Mutating an antibody Fv against a bacterial toxin

The target is a bacterial toxin, or possibly one domain of it. Its site spans helices, strands and loops, with a hydrophobic patch beside polar and charged residues.

Target sequence: MIDLAKITGFDWDDGNARKNDKHDVSTAEAEQIFFNDPLLLLADGKHSQGESRFHALGKTDEGRTLHITFTLRKAGEKIRVISARDMHRKERKIYEQTT

Starting Fv: VH: EVQLVQSGAEVKKPGASVKVSCKASGYTYRHIYTHWVRQAPGQGLEWIGGIYSKFGDTKYRQKFQGRVTMTADTSTSTVYMELSSLRSEDTAVYYCARRQRLGFPFSGNNYLEVWGQGTLVTVSS VL: DVQVTQSPSSLSASVGDRVTITCRSSQSLDEFLLSNPLSWYLHKPGKAPQLLIYEASNRASGVPDRFSGSGSGTDFTLTISSLQPEDFATYYCMQAWSAPRTFGQGTKVEIK

The two are predicted to dock like this:
Amino acid sequence: MIDLAKITGFDWDDGNARKNDKHDVSTAEAEQIFFNDPLLLLADGKHSQGESRFHALGKTDEGRTLHITFTLRKAGEKIRVISARDMHRKERKIYEQTT
Amino acid sequence: EVQLVQSGAEVKKPGASVKVSCKASGYTYRHIYTHWVRQAPGQGLEWIGGIYSKFGDTKYRQKFQGRVTMTADTSTSTVYMELSSLRSEDTAVYYCARRQRLGFPFSGNNYLEVWGQGTLVTVSS
Amino acid sequence: DVQVTQSPSSLSASVGDRVTITCRSSQSLDEFLLSNPLSWYLHKPGKAPQLLIYEASNRASGVPDRFSGSGSGTDFTLTISSLQPEDFATYYCMQAWSAPRTFGQGTKVEIK
Repeated sequence: MIDLAKITGFDWDDGNARKNDKHDVSTAEAEQIFFNDPLLLLADGKHSQGESRFHALGKTDEGRTLHITFTLRKAGEKIRVISARDMHRKERKIYEQTT
Repeated sequence: EVQLVQSGAEVKKPGASVKVSCKASGYTYRHIYTHWVRQAPGQGLEWIGGIYSKFGDTKYRQKFQGRVTMTADTSTSTVYMELSSLRSEDTAVYYCARRQRLGFPFSGNNYLEVWGQGTLVTVSS
Repeated sequence: DVQVTQSPSSLSASVGDRVTITCRSSQSLDEFLLSNPLSWYLHKPGKAPQLLIYEASNRASGVPDRFSGSGSGTDFTLTISSLQPEDFATYYCMQAWSAPRTFGQGTKVEIK
């Protein structure tokens, strides 16, 4: 179970900061969705490395609707963004229906 | 800690409109999703809708669609709810409510943490 | 719309009693979501509602530890382990899995 109260910021390095550039999503945009309402957090079971992954649906400061895949690092205190992209149509429908 | 202060009680005739304000004071993020909830005499709590002040995005419960309008003035940290074509059944205490965003925010905090003091709207025939 | 139904609608209890209130959702509230969007509120006449429990089981700041929440899926419980005179109030659950947000009908707790 994730302890959301422990989270204090983001874990960026060259490994993840540049990979998300392929969808034209900046690190600033990826961070912004975690500070804007509404924000939906979704679970996505474990991957091959045994690391828990999660999904976020949210909006940037300019209203761009993003899907973020992330994990937690630094003893659950930091968000590490794995992937950041625009929402697909199905995801946008869920986002709009739930919020 | 944020506090929500609502406008004062209103007495209205059927067919009129009422506009209730909800001002946030204290330390907070200036852009927040604000909900409106009411309670008629002898009844439970009823969600009316909400607004995200940054974008002006609104969501209304279907029974109020067409009669309710929510707006925001981010420069004064104030949201408004206007209810038109008032009926006696609209007599209720109206509350605004939102999250307390002092720390790192997440949508998993979908709950009504901070409440305004309530605004009594009386619709008399 | 997702409906939530509370049981009982009212109860009478003495100071010191253990009180249990249930909330049942018309559909599962933890499907696809990371959090459980079920919350509990206390409401006294003439006062604003007060958040007690968020995300099914987390106590809100300043809420005494005699209040606890549990449950998942469709079935949720608020427990007051030792009822105090100030706990005389109406209690509501609310789902936030989807819009519209919906409240249970309320449970009025009266001191015997």

All structures and outcomes here are computed predictions, and none has been tested experimentally. Binder residues are marked VH or VL, unmarked residues belong to the target, and numbering is sequential along each chain.

At the start, VH F104 and VH F106 cover the patch around I7, F34 and F35, VH Y33 and VH Y52 meet D37, and VL L34 pairs its backbone with L41. Each candidate is compared with the parent sequence, the best design so far.

1. True or false: VH P105->N / VH F106->L is predicted to bind less tightly than the parent sequence. Result: False; predicted binding is roughly equal, and neither mutation is kept. VH N105 adds hydrogen bonds to F34, N36 and D37, while the smaller VH L106 keeps L4, I7 and F34 but loses L41 and I79. Polar gains may offset lost hydrophobic contact.

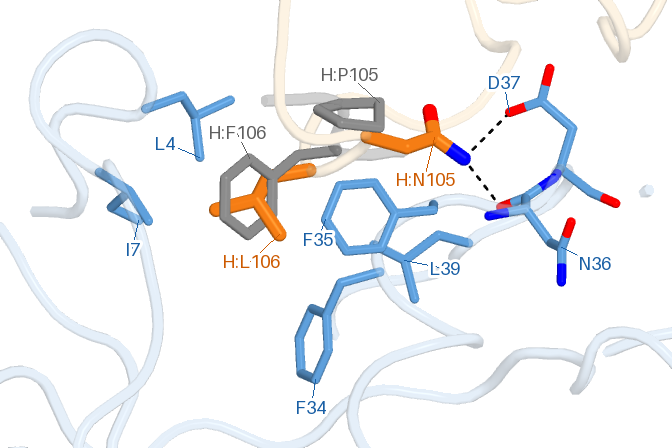
VH P105->N / VH F106->L is shown with old side chains in gray, new ones in orange, and target residues including L4, I7, F34 and D37 in blue. These views use one predicted model apiece and draw its polar contacts as dashes; a bond that most other predictions lack is treated as absent in the text.

2. What is the expected effect of VH Y33->I / VH P105->N on binding? Result: It is expected to enhance binding, and both mutations enter the parent sequence. VH I33 keeps the backbone hydrogen bond to D37 and adds nonpolar contact with P38. VH N105 only grazes F34, whereas proline rested on F35. VH H31 now engages N36, D37 and D61, while VH Y52 and VH K54 release N36. The loops seem to resettle, and neither mutation can be credited alone.

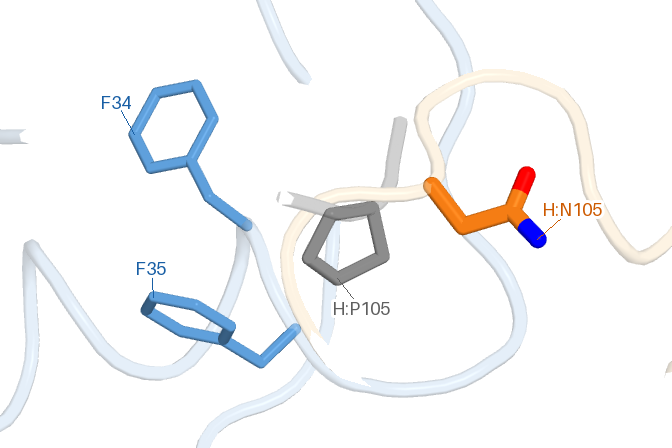
VH P105->N is shown beside target F34 and F35.

3. What does VH F55->N / VH R99->N do to predicted affinity? Result: It lowers it sharply, and the pair is dropped. In the parent sequence, VH F55 lies against E62 and G63, while VH R99 forms a salt bridge with D37 and a hydrogen bond to the F35 backbone. The candidate cannot be placed reliably, so the cost of removing that positive charge is only inferred.

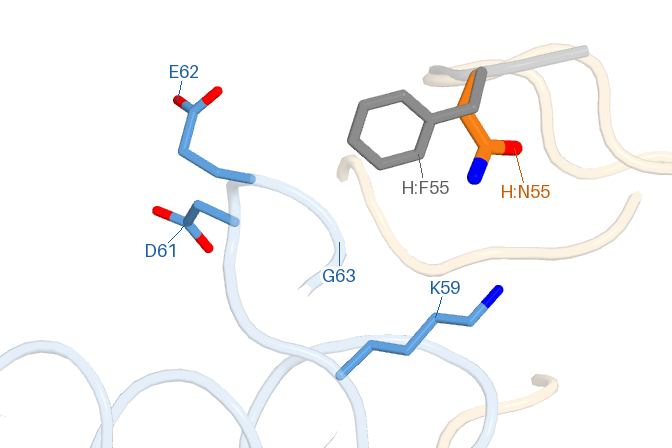
VH F55->N is overlaid on the parent pose near target K59, D61, E62 and G63.

4. True or false: VH G103->V / VL A96->S loosens predicted binding. Result: True, it is predicted to bind less tightly, so the parent sequence stays. Before and after, the VH position only skims F34 and F35, and the VL position skims T98. Neighboring VH F104 loses contact with G9, which hints that glycine's flexibility helps seat that ring.

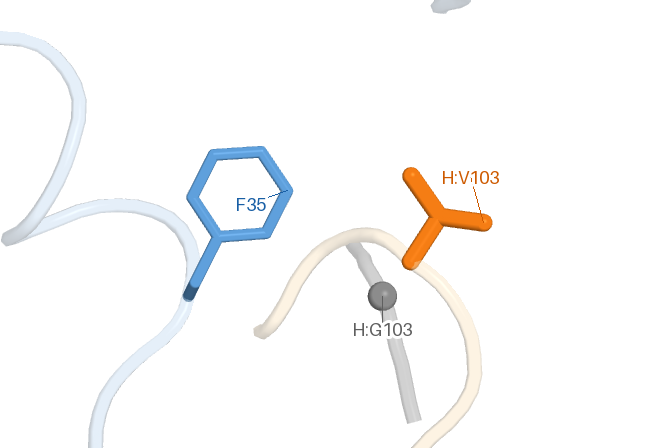
VH G103->V is shown beside target F35.

5. How is VH R99->G / VL W97->L expected to affect binding? Result: It is expected to diminish binding greatly and is discarded. Glycine cannot supply the salt bridge from VH R99 to D37, whereas VL W97 has only glancing contact with Q97 and T98 to lose. No dependable pose emerges. As in candidate 3, the missing arginine is a plausible but unisolated cause.

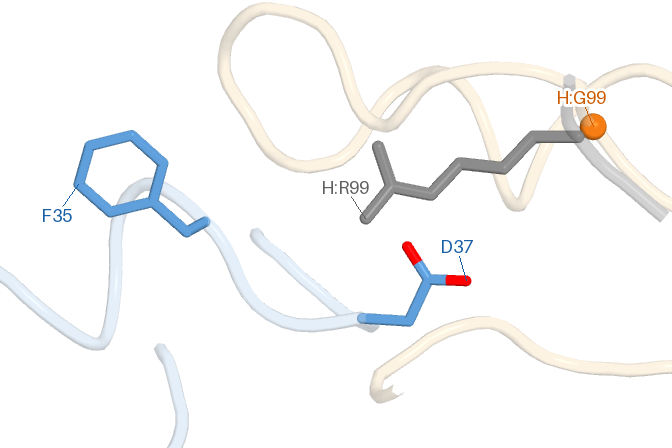
VH R99->G is overlaid on the parent pose near target F35 and D37.

6. What does VH D57->L / VH N109->E do to modelled affinity? Result: It lowers it steeply, and neither mutation is kept. Leucine cannot replace the salt bridge from VH D57 to target K59, and glutamate puts a negative charge where VH N109 touches acidic D37. Either could hurt, although the new contacts are uncertain.

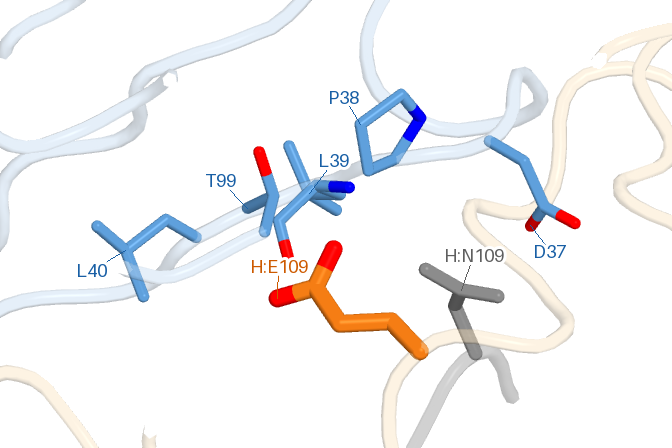
VH N109->E is overlaid on the parent pose near target D37, P38, L39 and L40.

7. True or false: VH Y29->F / VH I33->Y is predicted to bind less tightly than the parent sequence. Result: True, by a wide margin, and it is set aside. VH Y29 has no consistent target contact in the parent sequence, while VH I33 sits against D37 and P38. The candidate has no trustworthy pose, and since the starting design accommodates VH Y33, the contacts do not explain so large a drop.

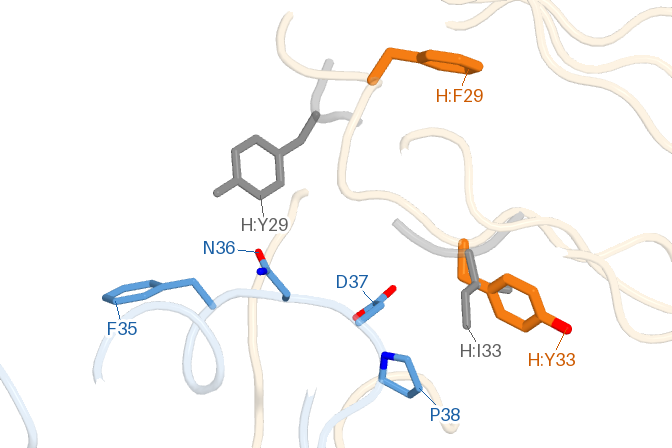
VH Y29->F / VH I33->Y is overlaid on the parent pose near target F35 through P38.

8. What effect on binding is expected from VH F106->L / VL L34->I? Result: Binding is expected to diminish greatly, so the parent sequence stands. VH F106 nestles among L4, I7, F34, L39 and L41, and VL L34 lies along the strand from L41 to A43. The replacements cannot be located with confidence. Candidate 1 tolerates VH L106, casting suspicion on the beta-branched VL I34, though the backgrounds differ.

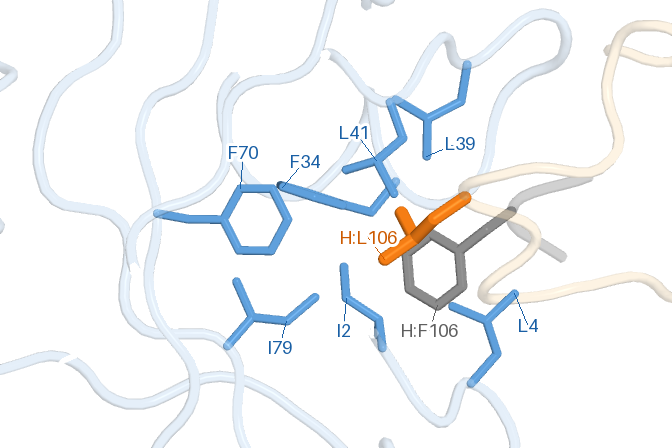
VH F106->L is shown among target residues including L4, F34, L39 and L41.

9. What does VH I32->H / VL L34->M do to predicted affinity? Result: It lowers it severely, and the pair is rejected. VH I32 only brushes D37, whereas VL L34 grips the target strand through backbone and side chain. The binding geometry is unresolved. Flexible methionine may fit less snugly than leucine, or histidine may disturb its own loop.

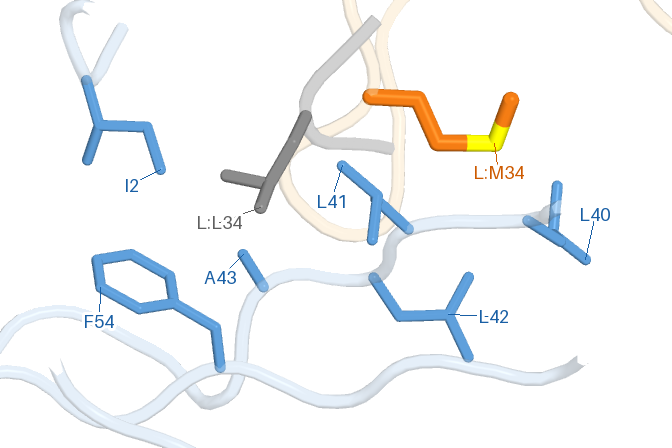
VL L34->M is overlaid on the parent pose near target I2, L41, L42, A43 and F54.

10. True or false: VH H31->E / VL R101->H weakens predicted binding. Result: True, it is modelled to bind less tightly and is not kept. VH E31 retains the histidine's contacts with N36 and D37 but loses D61, possibly through charge repulsion. VL H101, like the arginine, makes only faint contact with the target's C-terminus. Elsewhere, VH Y52 leaves target K59 and VH F104 leaves I79.

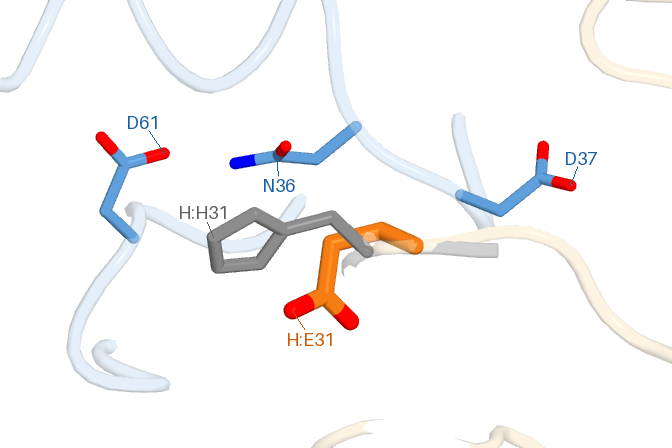
VH H31->E is shown beside target N36, D37 and D61.

11. What is the expected effect of VH I33->V / VL L33->W? Result: It is expected to diminish binding greatly, leaving the parent sequence unchanged. Valine shortens the side chain that meets D37 and P38, while tryptophan greatly enlarges the one resting on L40. A gap or crowding is plausible, but there is no reliable pose to distinguish them.

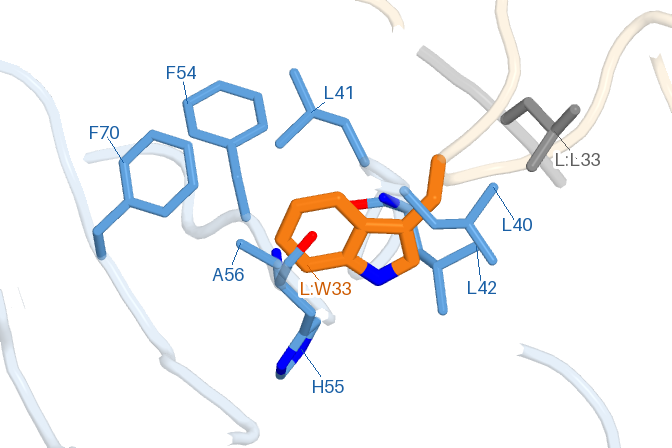
VL L33->W is overlaid on the parent pose near target L40, L41, L42 and F54.

12. What does VH H31->Y / VH I32->N do to computed affinity? Result: It lowers it drastically, and both mutations are dropped. VH H31 touches N36 and D61 and pairs its backbone with D37, which VH I32 hardly reaches. The new arrangement is uncertain. Together with candidate 9, this suggests that VH I32 may support the loop's shape, although the larger tyrosine could also interfere.

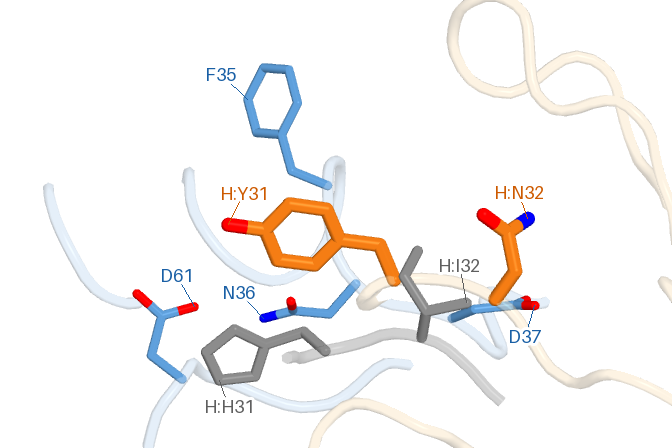
VH H31->Y / VH I32->N is shown beside target F35, N36, D37 and D61.

13. True or false: VH I33->L / VH F104->W is predicted to bind less tightly than the parent sequence. Result: False; predicted binding is about equal, and the parent sequence stays. VH L33 retains only the backbone hydrogen bond to D37. VH W104 still covers I7 through F10 and F35 but gives up F34 and I79. Among other shifts, a salt bridge gained between VH K54 and D61 may compensate.

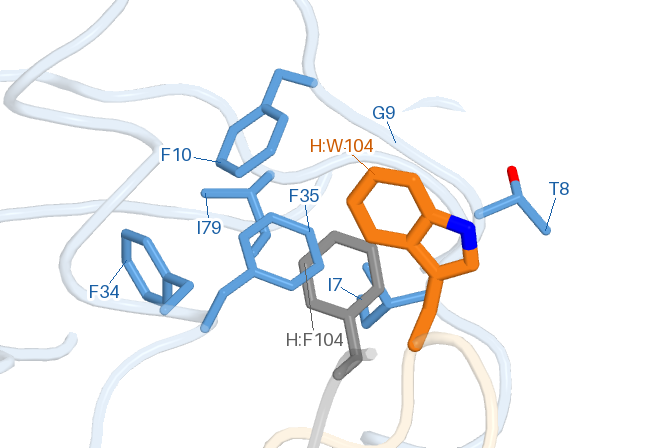
VH F104->W is shown against target I7 through F10, F34, F35 and I79.

14. How is VH N109->V / VL L34->G expected to change binding? Result: It is expected to diminish binding sharply and is discarded. Valine puts a nonpolar group where VH N109 meets D37, and glycine removes the side chain lying against L41, L42 and A43. No convincing complex is predicted, but lost hydrophobic contact and a floppier loop are reasonable suspects.

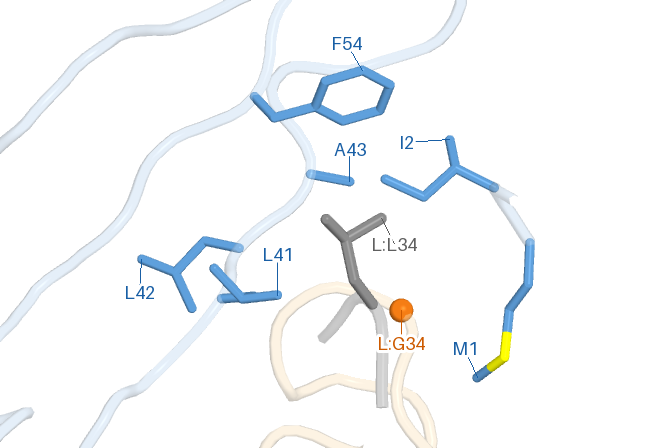
VL L34->G is overlaid on the parent pose near target I2, L41, L42, A43 and F54.

15. What does VH F55->H / VL S35->Y do to predicted affinity? Result: It raises it, and both mutations join the parent sequence. VH H55 keeps the phenylalanine's contact with E62, loses G63, and adds a hydrogen bond to the D61 backbone. VL Y35 reaches L41, whereas serine has no lasting contact. VH Y29 also picks up F35 and N36. A polar ring by the acidic loop and an aromatic ring on the hydrophobic strand may both help.

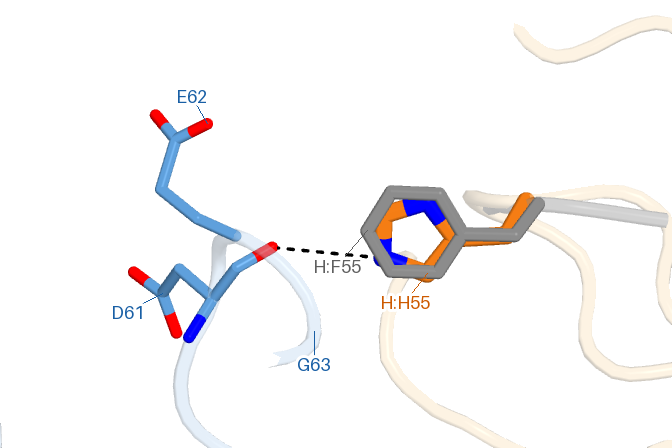
VH F55->H is shown beside target D61, E62 and G63.

16. True or false: VH H31->N / VL F32->Q loosens predicted binding. Result: False; it is predicted to bind more tightly and becomes the parent sequence. VH N31 keeps the backbone pairing with D37 and adds hydrogen bonds to N36 and the D37 backbone. It leaves D61, which gains a salt bridge with VH R30. VL Q32 loses contact with I94 but preserves the backbone pairing with A43. A small, neutral, polar residue may suit the N36 loop, though neither mutation is tested alone.

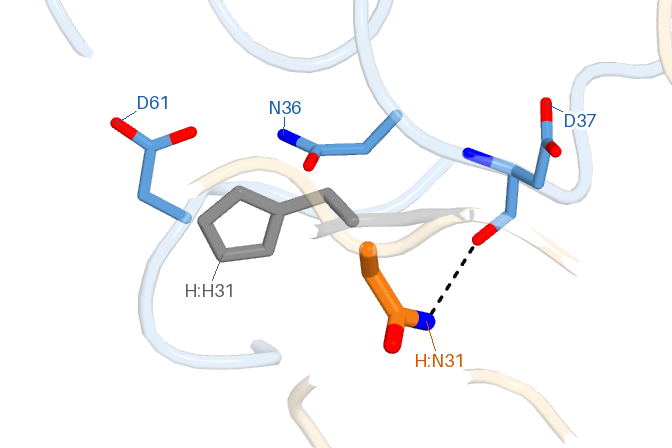
VH H31->N is shown beside target N36, D37 and D61.

17. What is the expected effect of VH I33->R / VH L102->F on binding? Result: It is expected to diminish binding greatly and is not adopted. VH R33 keeps the backbone hydrogen bond to D37 and reaches the T99 backbone, but no longer rests against D37. VH F102 loses the leucine's light contact with F35. Despite gains at VH F104 and VH N105, VH R30 releases F35 and D61, and VH N31 loses its hydrogen bond to N36. The long arginine may displace that loop.

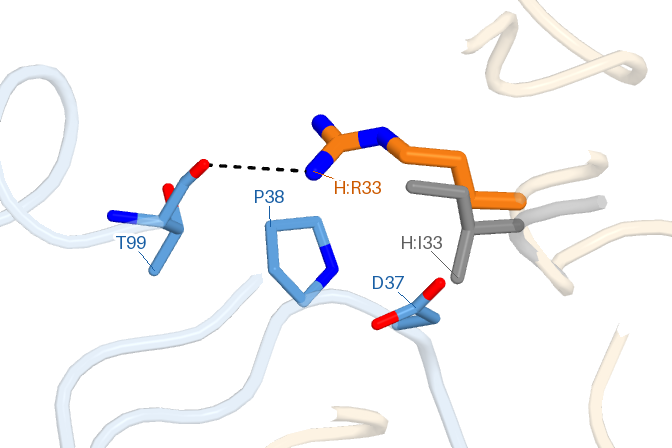
VH I33->R is shown beside target D37, P38 and T99.

The best design overall is candidate 16, which has a confidently modelled interface and is predicted to bind far better than the start. It carries VH H31->N / VH Y33->I / VH F55->H / VH P105->N / VL F32->Q / VL S35->Y.

Final Fv: VH: EVQLVQSGAEVKKPGASVKVSCKASGYTYRNIITHWVRQAPGQGLEWIGGIYSKHGDTKYRQKFQGRVTMTADTSTSTVYMELSSLRSEDTAVYYCARRQRLGFNFSGNNYLEVWGQGTLVTVSS VL: DVQVTQSPSSLSASVGDRVTITCRSSQSLDEQLLYNPLSWYLHKPGKAPQLLIYEASNRASGVPDRFSGSGSGTDFTLTISSLQPEDFATYYCMQAWSAPRTFGQGTKVEIK

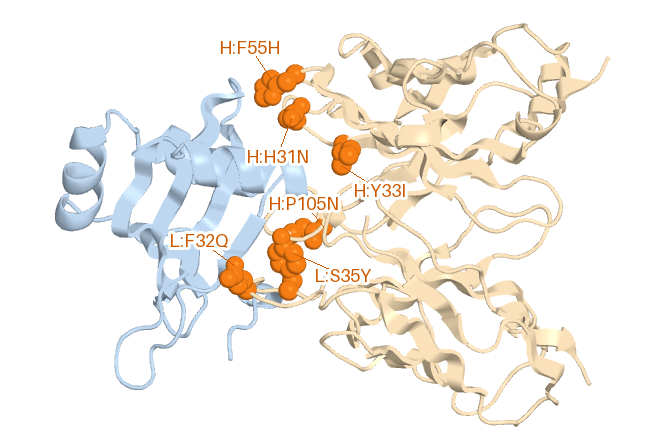
The whole final complex is shown with the target in pale blue, the binder in pale orange, and side chains that differ from the start as orange spheres.

On the target's hydrophobic surface, the predictions favor aromatic rings at VH 104 and VH 106, covering L4, I7 through F10, F34 and F35. Along the strand from L40 to A43, they favor leucines at VL 33 and VL 34, tyrosine at VL 35, and backbone pairing through VL 32 and VL 34.

Around D37, they favor a positive charge at VH 99, neutral asparagines at VH 31 and VH 109, and a medium aliphatic side chain at VH 33. From target K59 to E62, they favor complementary polar partners: aspartate at VH 57, histidine at VH 55 and arginine at VH 30.

The predictions argue against placing acidic side chains beside D37 or D61, removing the salt bridges to D37 and target K59, or replacing VL L34, VH I32 or VH G103. Because every candidate pairs two mutations, each preference for a single position remains an inference.